# Mutating a minibinder against Mvol_0254

The target, UPF0146 protein Mvol_0254 from Methanococcus voltae: MIIKEFKEEKFKLVKPLYNYILDNYLLENPDLQILELGVGFYFEMALKLKQNNYNITVMDFNQEAVLNANYLGLDAFKDDLFNPNLKLYDSYDLMYSVRPPRDLQNDIARIAKLNDCNLIIQPLSNETALESLKPVCYNGKILCKL

The starting 69-residue binder: DEDLLQGAKYYHTYEGGDLFYYKFRDSPRAREALRRFKEAVEEAESVEEVERLFERFVEELEQIEEEEQ

Structure prediction before any mutation:
């Protein structure tokens, strides 16, 4: 069936990120509260986490993305990471973001630092890491963490 | 409830486009099928209708793939 093939292909993008979070956070504490920053219209990571009964919430600036997430059964909220309502972020143990725009990454890091929250960014393949983030190579993919 | 209908429309419209570009981007028949699907989704009045439209679109793409080999 083309749908299963297609969804498996879509998940390949974030498979290293998913396995990294599983191996380094979720095995030790499966009850972590996880937030995806800037989910956009790519839900494969969050859906995989939800399907495996992990605690996942997503957020985005675009109301269409939030409505899409809600249809999929994901907990979601709308906010502007350039001008965040900081109290929305104070109850999470781990934050991650998939290919966020470069100009948003400093704001993401600030939010995570203010909440003493672990942060992992999967950058665009042609971007360099921010100086404030540590690169980690995992299964052939570069991840950036606080 | 209206938010759920709109969410279903957004999800399936984006998913349909992504599926088209994944494997059917060089097929004029598939491009026309996508256009008709998107138009029908815009007029849909229930989540169930949107989901049925998407299922029919996928079936049409599978038929096109079979015939255009």
């Amino acid at each position: 069936m083309i749908i299963k093939e297609f969804k498996e292909e879509k998940f390949k993008l974030v498979k290293p990120l998913y396995n990294y979070i599983l191996d380094n956070y979720l095995l030790e504490n499966p009850d972590l509260q996880i937030l995806e920053l800037g989910v956009g219209f790519y839900f494969e990571m969050a859906l995989k986490l939800k399907q495996n009964n992990y605690n996942i919430t997503v957020m985005d600036f675009n109301q269409e993305a939030v409505l899409n997430a809600n249809y999929l059964g994901l907990d979601a909220f709308k906010d502007d990471l350039f001008n965040p309502n900081l109290k929305l972020y104070d109850s999470y143990d781990l934050m991650y973001s998939v290919r966020p725009p470069r100009d948003l990454q400093n704001d993401i890091a600030r939010i995570a630092k203010l909440n003493d929250c672990n942060l992992i960014i999967q950058p665009l393949s042609n971007e360099t890491a921010l100086e404030s983030l540590k690169p980690v190579c995992y299964n052939g993919k570069i991840l950036c963490k606080l | 409830d209206e938010d759920l209908l709109q969410g279903a429309k957004y999800y399936h419209t984006y998913e349909g486009g992504d599926l088209f570009y994944y494997k059917f981007r060089d097929s004029p028949r598939a491009r026309e099928a996508l256009r008709r699907f998107k138009e029908a989704v815009e007029e849909a009045e229930s989540v169930e209708e949107v989901e049925r439209l998407f299922e029919r679109f996928v079936e049409e793409l599978e038929q096109i793939e079979e015939e255009e080999q």

The site includes a helical stretch of target I2, I3, E5, F6, K7, E9 and K10, and another of target E64, L67, N68, N70, Y71 and L72. Target M1, F41, F43 and E44 complete it. The binder meets this surface with helix 1, the following loop and helix 3.

All structures and binding outcomes here are computer predictions, not measurements. Each mutant is compared with the parent, the best design so far. Residues belong to the binder unless marked as the target's.

## G7H, Y10R and Y11N

In helix 1, G7 grazes target L67, N68 and Y71, while Y10 rests against target E64 and L67. Y11 hydrogen-bonds to target K7 and contacts target N68, Y71 and L72. What do these three polar replacements do?

Predicted affinity is far lower, and no reliable complex emerges. Lost aromatic packing or crowding at position 7 could be responsible.

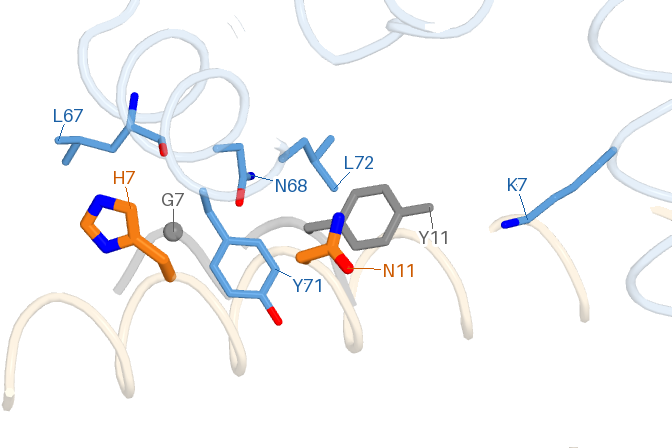
Y11N and G7H near target K7, L67, N68, Y71 and L72, with old side chains gray, new ones orange and target residues blue. The close-ups each come from a single predicted structure, whose polar contacts are dashed; the description keeps to bonds found in a majority of the models.

## A8E and E51K

A8 in helix 1 touches target Y71, to which E51 in helix 3 hydrogen-bonds. How does a glutamate and lysine pair compare?

It underperforms badly in silico, with placement uncertain. Lysine cannot accept the tyrosine's hydrogen bond, and glutamate puts charge against the ring; either may hurt.

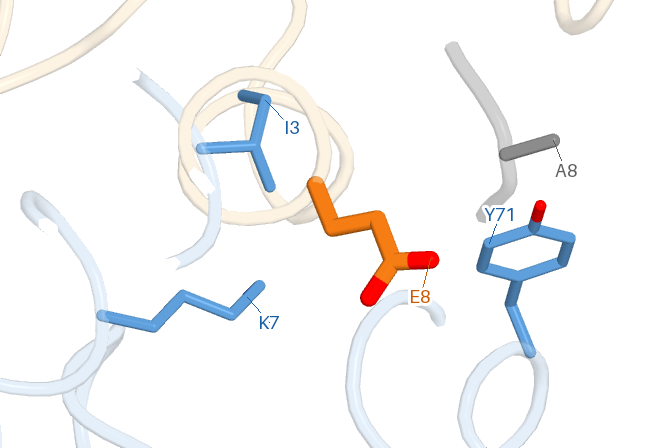
A8E, overlaid on the parent's pose, with target I3, K7 and Y71.

## D3E and L61I

D3 in helix 1 touches target L67, while L61 in helix 3 has no lasting contact. Do these conservative mutations matter?

Predicted affinity is essentially unchanged, and the parent stays. E3 still reaches target L67 and I61 remains uninvolved, consistent with both retaining their chemistry.

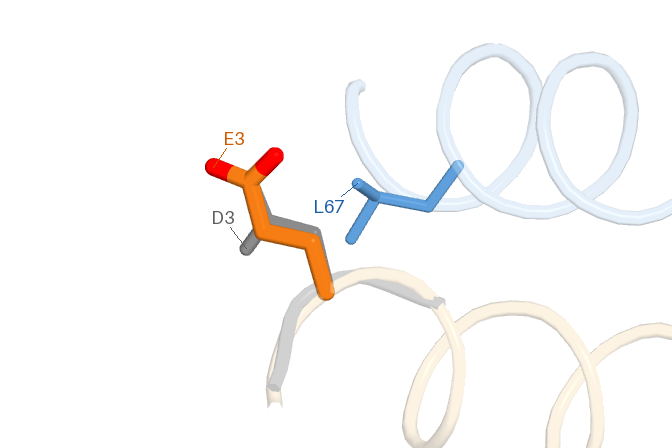
D3E beside target L67.

## E15N, D18Y and K23H

E15 and D18 in helix 1 contact target F6. E15 also forms salt bridges with target K7 and K10, as the loop's K23 does with target E5. What follows from replacing all three charges?

The mutant is predicted to bind far more weakly. Y18 still meets target F6, but N15 only hydrogen-bonds to target K10, and H23 merely brushes target I2. The lost salt bridges are a likely cause.

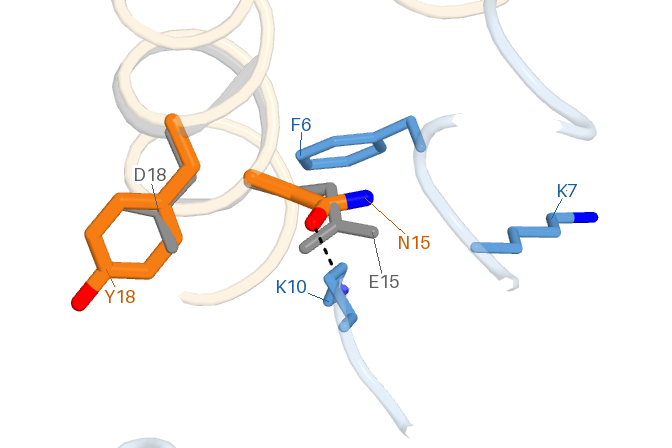
E15N and D18Y with target F6, K7 and K10.

## Y22K, V47W and V58L

Y22 in helix 1 lies across target E5, F6 and E9, hydrogen-bonding to the first. In helix 3, V47 skims target Y71, and V58 skims target I2 and I3. How does the mutant fare?

Predicted affinity is lower. W47 now contacts target Y71 and L58 target I3, but K22 retains only target F6. Losing the tyrosine's broad coverage may outweigh those gains.

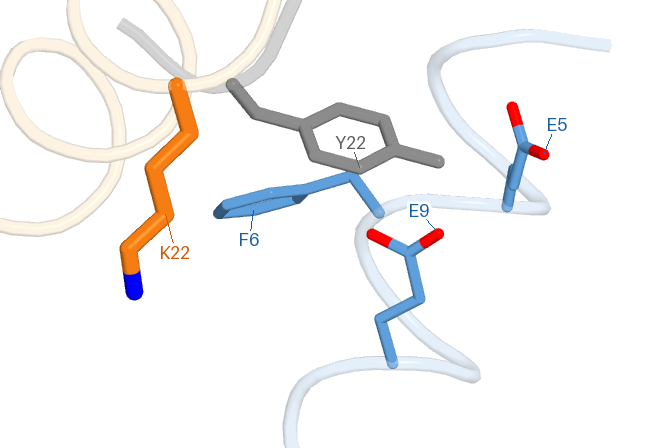
Y22K with target E5, F6 and E9.

## L19K and E65A

L19 in helix 1 nestles against target I2 and F6, and E65 in helix 3 scarcely reaches target I2. What happens with lysine and alanine?

The pair greatly underperforms in silico and yields no dependable structure. Charge against a hydrophobic patch is the likelier problem.

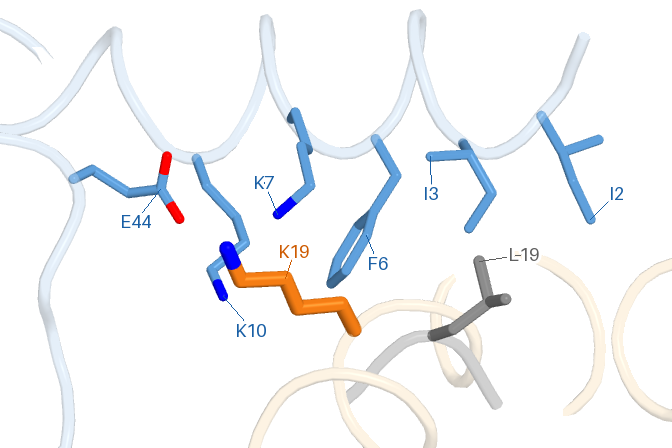
L19K, overlaid on the parent's pose, with target I2, I3, F6, K7, K10 and E44.

## A8M, Y10L and L61N

A8 touches target Y71, Y10 meets target E64 and L67, and L61 makes no persistent contact. Where do these mutations lead?

Predicted affinity falls sharply, leaving the binding geometry unresolved. Methionine may crowd position 8, or asparagine may disturb the binder's fold.

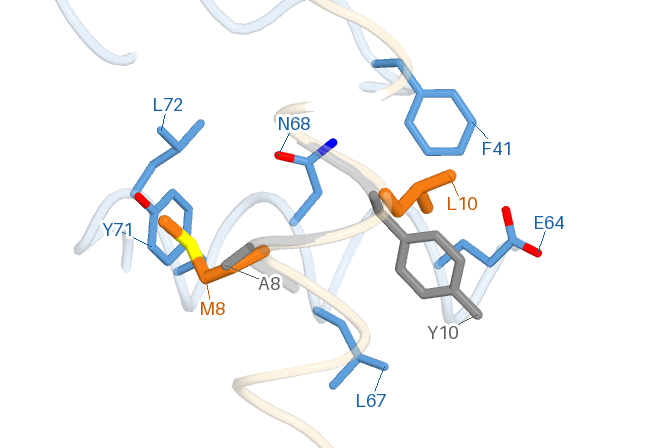
Y10L and A8M, overlaid on the parent's pose, with target F41, E64, L67, N68, Y71 and L72.

## Y11E, Y14R and L19E

Y11 spans target K7, N68, Y71 and L72, and L19 covers target I2 and F6. Y14, also in helix 1, touches target F41 and hydrogen-bonds to target E64. What do three new charges do?

This mutant is predicted to bind much more weakly, without a trustworthy pose. The glutamates plausibly spoil two hydrophobic contact areas.

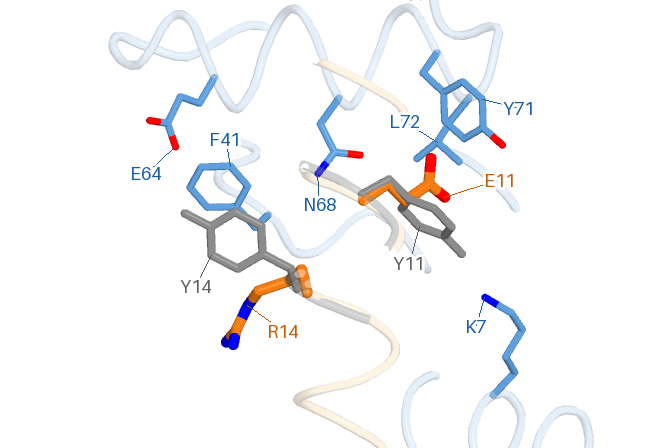
Y11E and Y14R, overlaid on the parent's pose, with target K7, F41, E64, N68, Y71 and L72.

## Y10M, Y14R and D18E

Y10 and Y14 share target E64 and touch target L67 and F41, respectively. D18 sits against target F6. How does this combination compare?

It outperforms the parent in silico, and all three mutations carry forward. M10 preserves the old contacts, while R14 keeps target F41 but loses the hydrogen bond. The longer E18 adds a salt bridge to target K10, a plausible benefit that is not isolated here. Y11 and H12 also gain hydrogen bonds to target N68 and Y71, respectively. Y14R is thus acceptable in this company, casting suspicion on the previous mutant's glutamates.

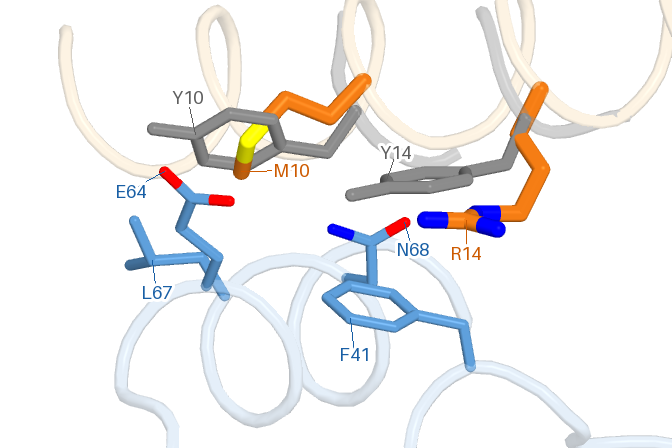
Y10M and Y14R with target F41, E64, L67 and N68.

## Y11R and E65K

Y11 now contacts target F43, Y71 and L72, with hydrogen bonds to target K7 and N68. E65 grazes target I2. What is the effect of two basic replacements?

Predicted affinity is lower. R11 contacts target F41, F43 and N68 instead, while K65 remains marginal. Arginine probably fits this partly hydrophobic spot less well than tyrosine.

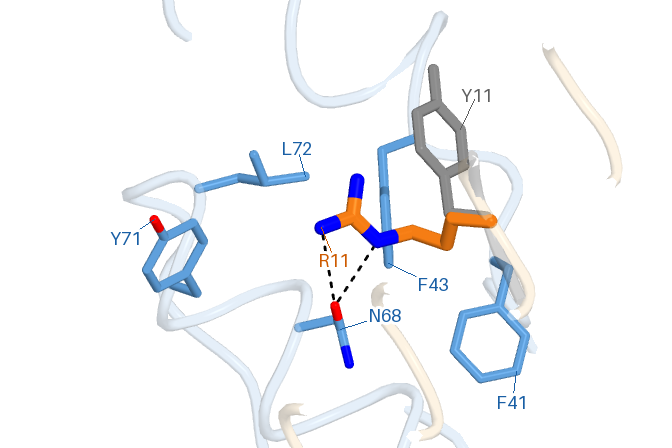
Y11R, with the parent overlaid on the mutant's pose, near target F41, F43, N68, Y71 and L72.

## A8F and E15V

A8 touches target Y71, and E15 contacts target F6 while pairing with target K7 and K10. What does added hydrophobicity do?

The mutant is predicted to bind far more weakly. F8 reaches target N68 and Y71, but V15 keeps only target F6, and M10 loses its contacts. Missing salt bridges and displacement by the new ring may both contribute.

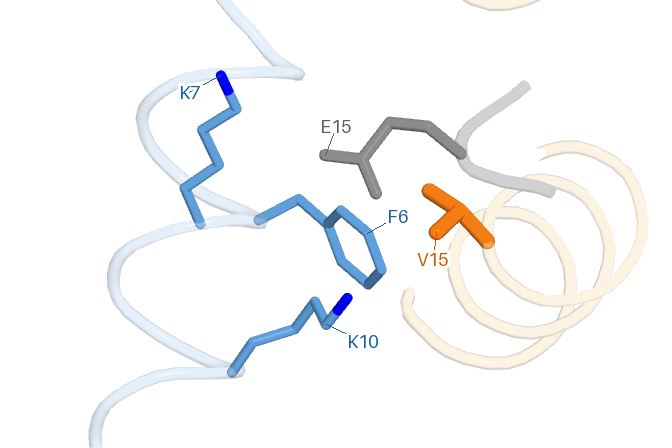
E15V with target F6, K7 and K10.

## G7A, A8Y and R14H

G7 skims target L67, N68 and Y71, A8 meets target Y71, and R14 leans on target F41. How do these replacements fare?

They underperform severely in silico. A7 gains contacts and Y8 retains target Y71, but H14 hardly reaches target F41. D3, Q6 and M10 all lose target L67, suggesting that added bulk dislodges this end of helix 1.

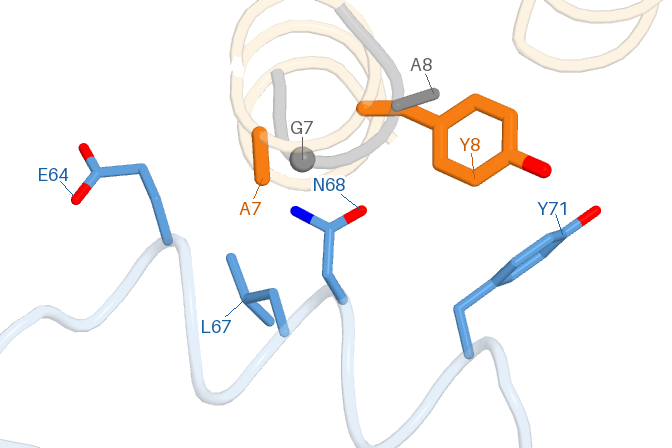
G7A and A8Y, with the parent overlaid on the mutant's pose, near target E64, L67, N68 and Y71.

## R14S and E15D

R14 touches target F41, and E15 reaches target F6, K7 and K10. What happens when both are shortened?

Predicted affinity is much lower, with no convincing arrangement of the chains. Aspartate preserves the charge, so reach may matter at one or both positions.

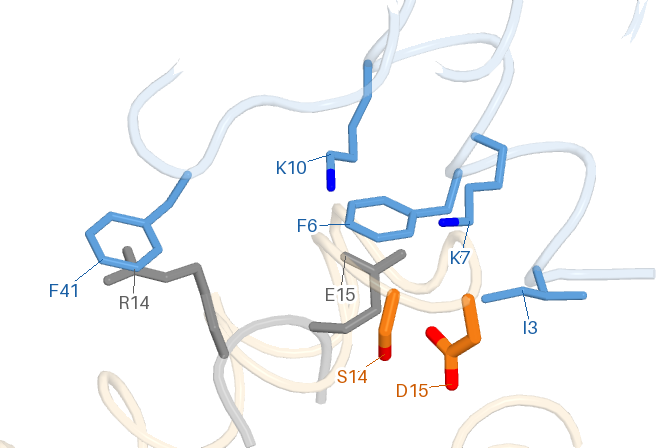
E15D and R14S, overlaid on the parent's pose, with target I3, F6, K7, K10 and F41.

## D3E, G7D and E18R

D3 touches target L67, G7 lies close to target L67, N68 and Y71, and E18 contacts target F6 and pairs with target K10. What does this set do?

The mutant is predicted to bind far more weakly, and its placement is unreliable. D3E appeared harmless earlier, so crowding by D7 or repulsion between R18 and target K10 seems likelier.

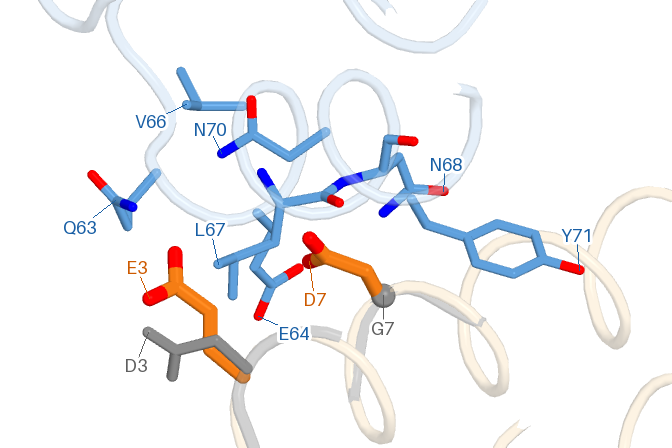
G7D and D3E, overlaid on the parent's pose, with target Q63, E64, V66, L67, N68, N70 and Y71.

## H12Q and E62D

H12 in helix 1 touches and hydrogen-bonds to target Y71. E62 in helix 3 touches target I2 and hydrogen-bonds to its backbone. How do glutamine and aspartate compare?

Predicted affinity is higher, and both mutations join the parent. Both hydrogen bonds survive, though Q12 lacks histidine's packing. V58 gains target I3, while L19 loses target I2. These small shifts do not clearly explain the improvement.

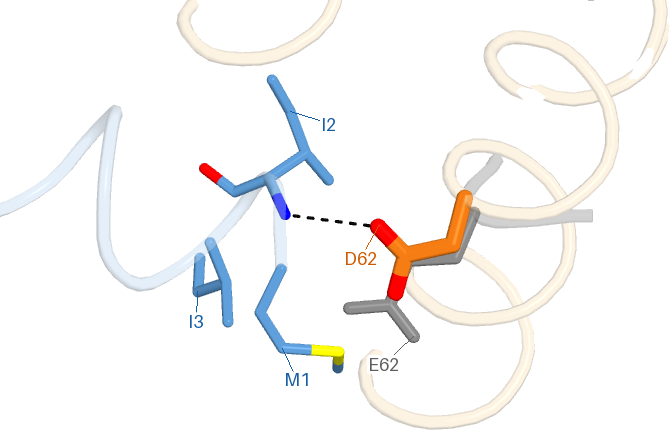
E62D with target M1, I2 and I3.

## L4N and A8R

L4 in helix 1 brushes target N70 and Y71, and A8 sits against the same tyrosine. What comes of making both polar?

The mutant greatly underperforms in silico, and no credible complex forms. Arginine may be too large, like the other replacements at position 8, though none is tested alone.

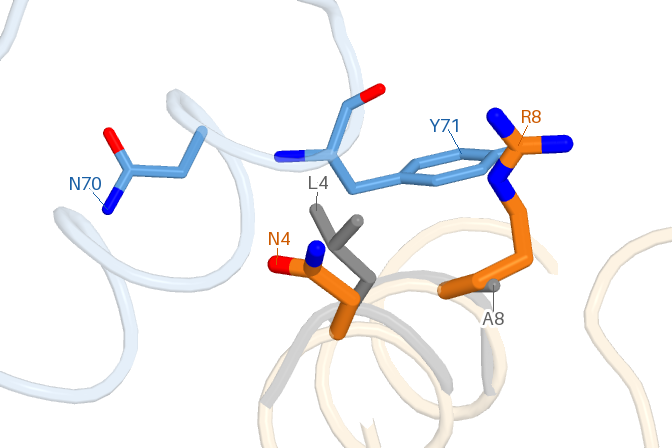
A8R and L4N, overlaid on the parent's pose, with target N70 and Y71.

## G7I and F24A

G7 faces target L67, N68 and Y71, while the loop's F24 contacts target I2. What if one grows and the other shrinks?

Predicted affinity drops steeply, with the pose in doubt. Isoleucine may hold helix 1 away, while alanine gives up hydrophobic cover.

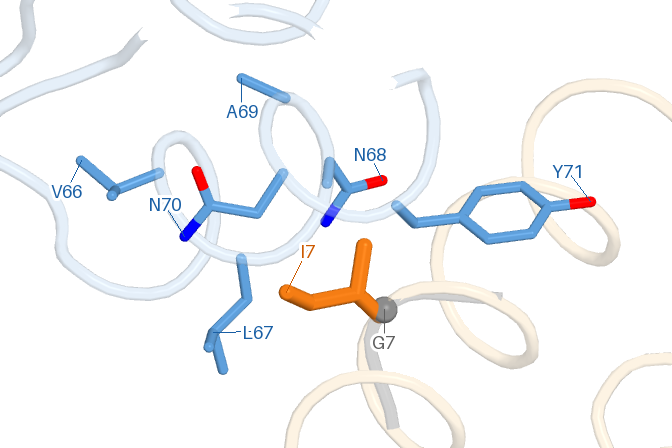
G7I, overlaid on the parent's pose, with target V66, L67, N68, A69, N70 and Y71.

## Y22M and E51G

Y22 spans target I2, E5, F6 and E9, and E51 touches target Y71. Each makes a hydrogen bond. How do methionine and glycine fare?

The mutant is predicted to bind much more weakly and finds no well-defined position. Neither replacement can supply the original side-chain hydrogen bond, and glycine may also loosen helix 3.

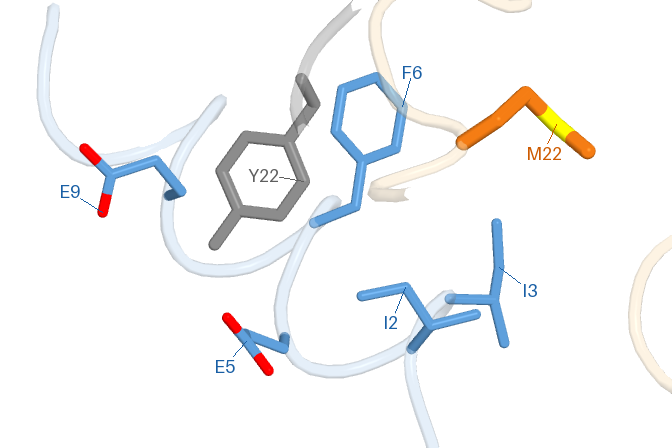
Y22M, overlaid on the parent's pose, with target I2, I3, E5, F6 and E9.

## D3N, R14I and D62W

D3 touches target L67, R14 meets target F41, and D62 hydrogen-bonds to the backbone of target I2. What follows from removing their charges?

Predicted affinity is far lower. The binder shifts: I14 retains target F41, but N3 and W62 make no lasting contact, and Y22 loses target E5. Losing the backbone hydrogen bond may help unseat it.

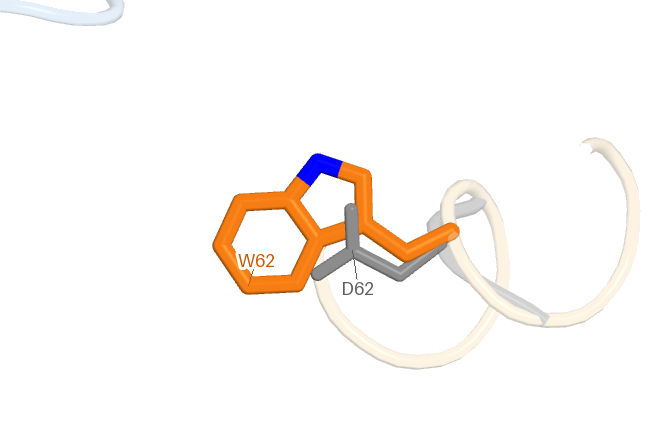
D62W, with the parent overlaid on the mutant's pose.

## What this target wants

The best design carries Y10M, H12Q, Y14R, D18E and E62D. It is predicted to bind far more tightly than the start, with a confidently modelled interface.

Its sequence: DEDLLQGAKMYQTREGGELFYYKFRDSPRAREALRRFKEAVEEAESVEEVERLFERFVEELDQIEEEEQ

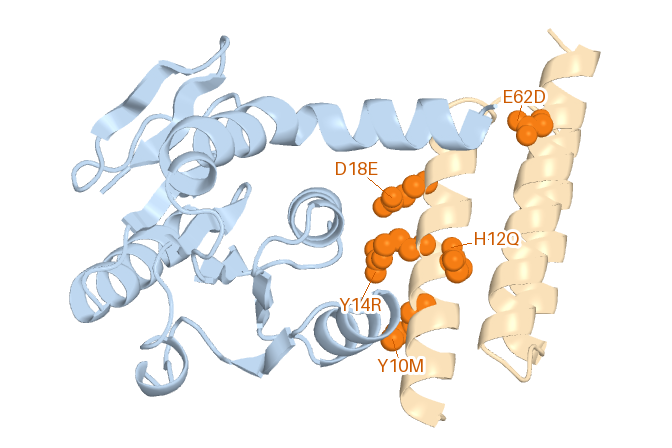
The final complex, with the target pale blue, the binder pale orange and side chains that differ from the start as orange spheres.

Because the mutations come in groups, each position's role is an inference. The predictions favor tyrosine at 11, against target F43, Y71 and L72, and at 22, across target I2, E5, F6 and E9. They also favor hydrophobic L19, F24, F54 and V58 around target I2, I3 and F6.

Among polar contacts, they favor glutamates at 15 and 18 for the target's K7 and K10, and K23 opposite target E5. Q12 and E51 hydrogen-bond to target Y71, and D62 to the backbone of target I2. Long, flexible M10 and R14 suit target L67 and F41, respectively.

The predictions argue against enlarging G7 or A8, charging position 19, replacing the tyrosines at 11 and 22, or shortening or neutralizing E15.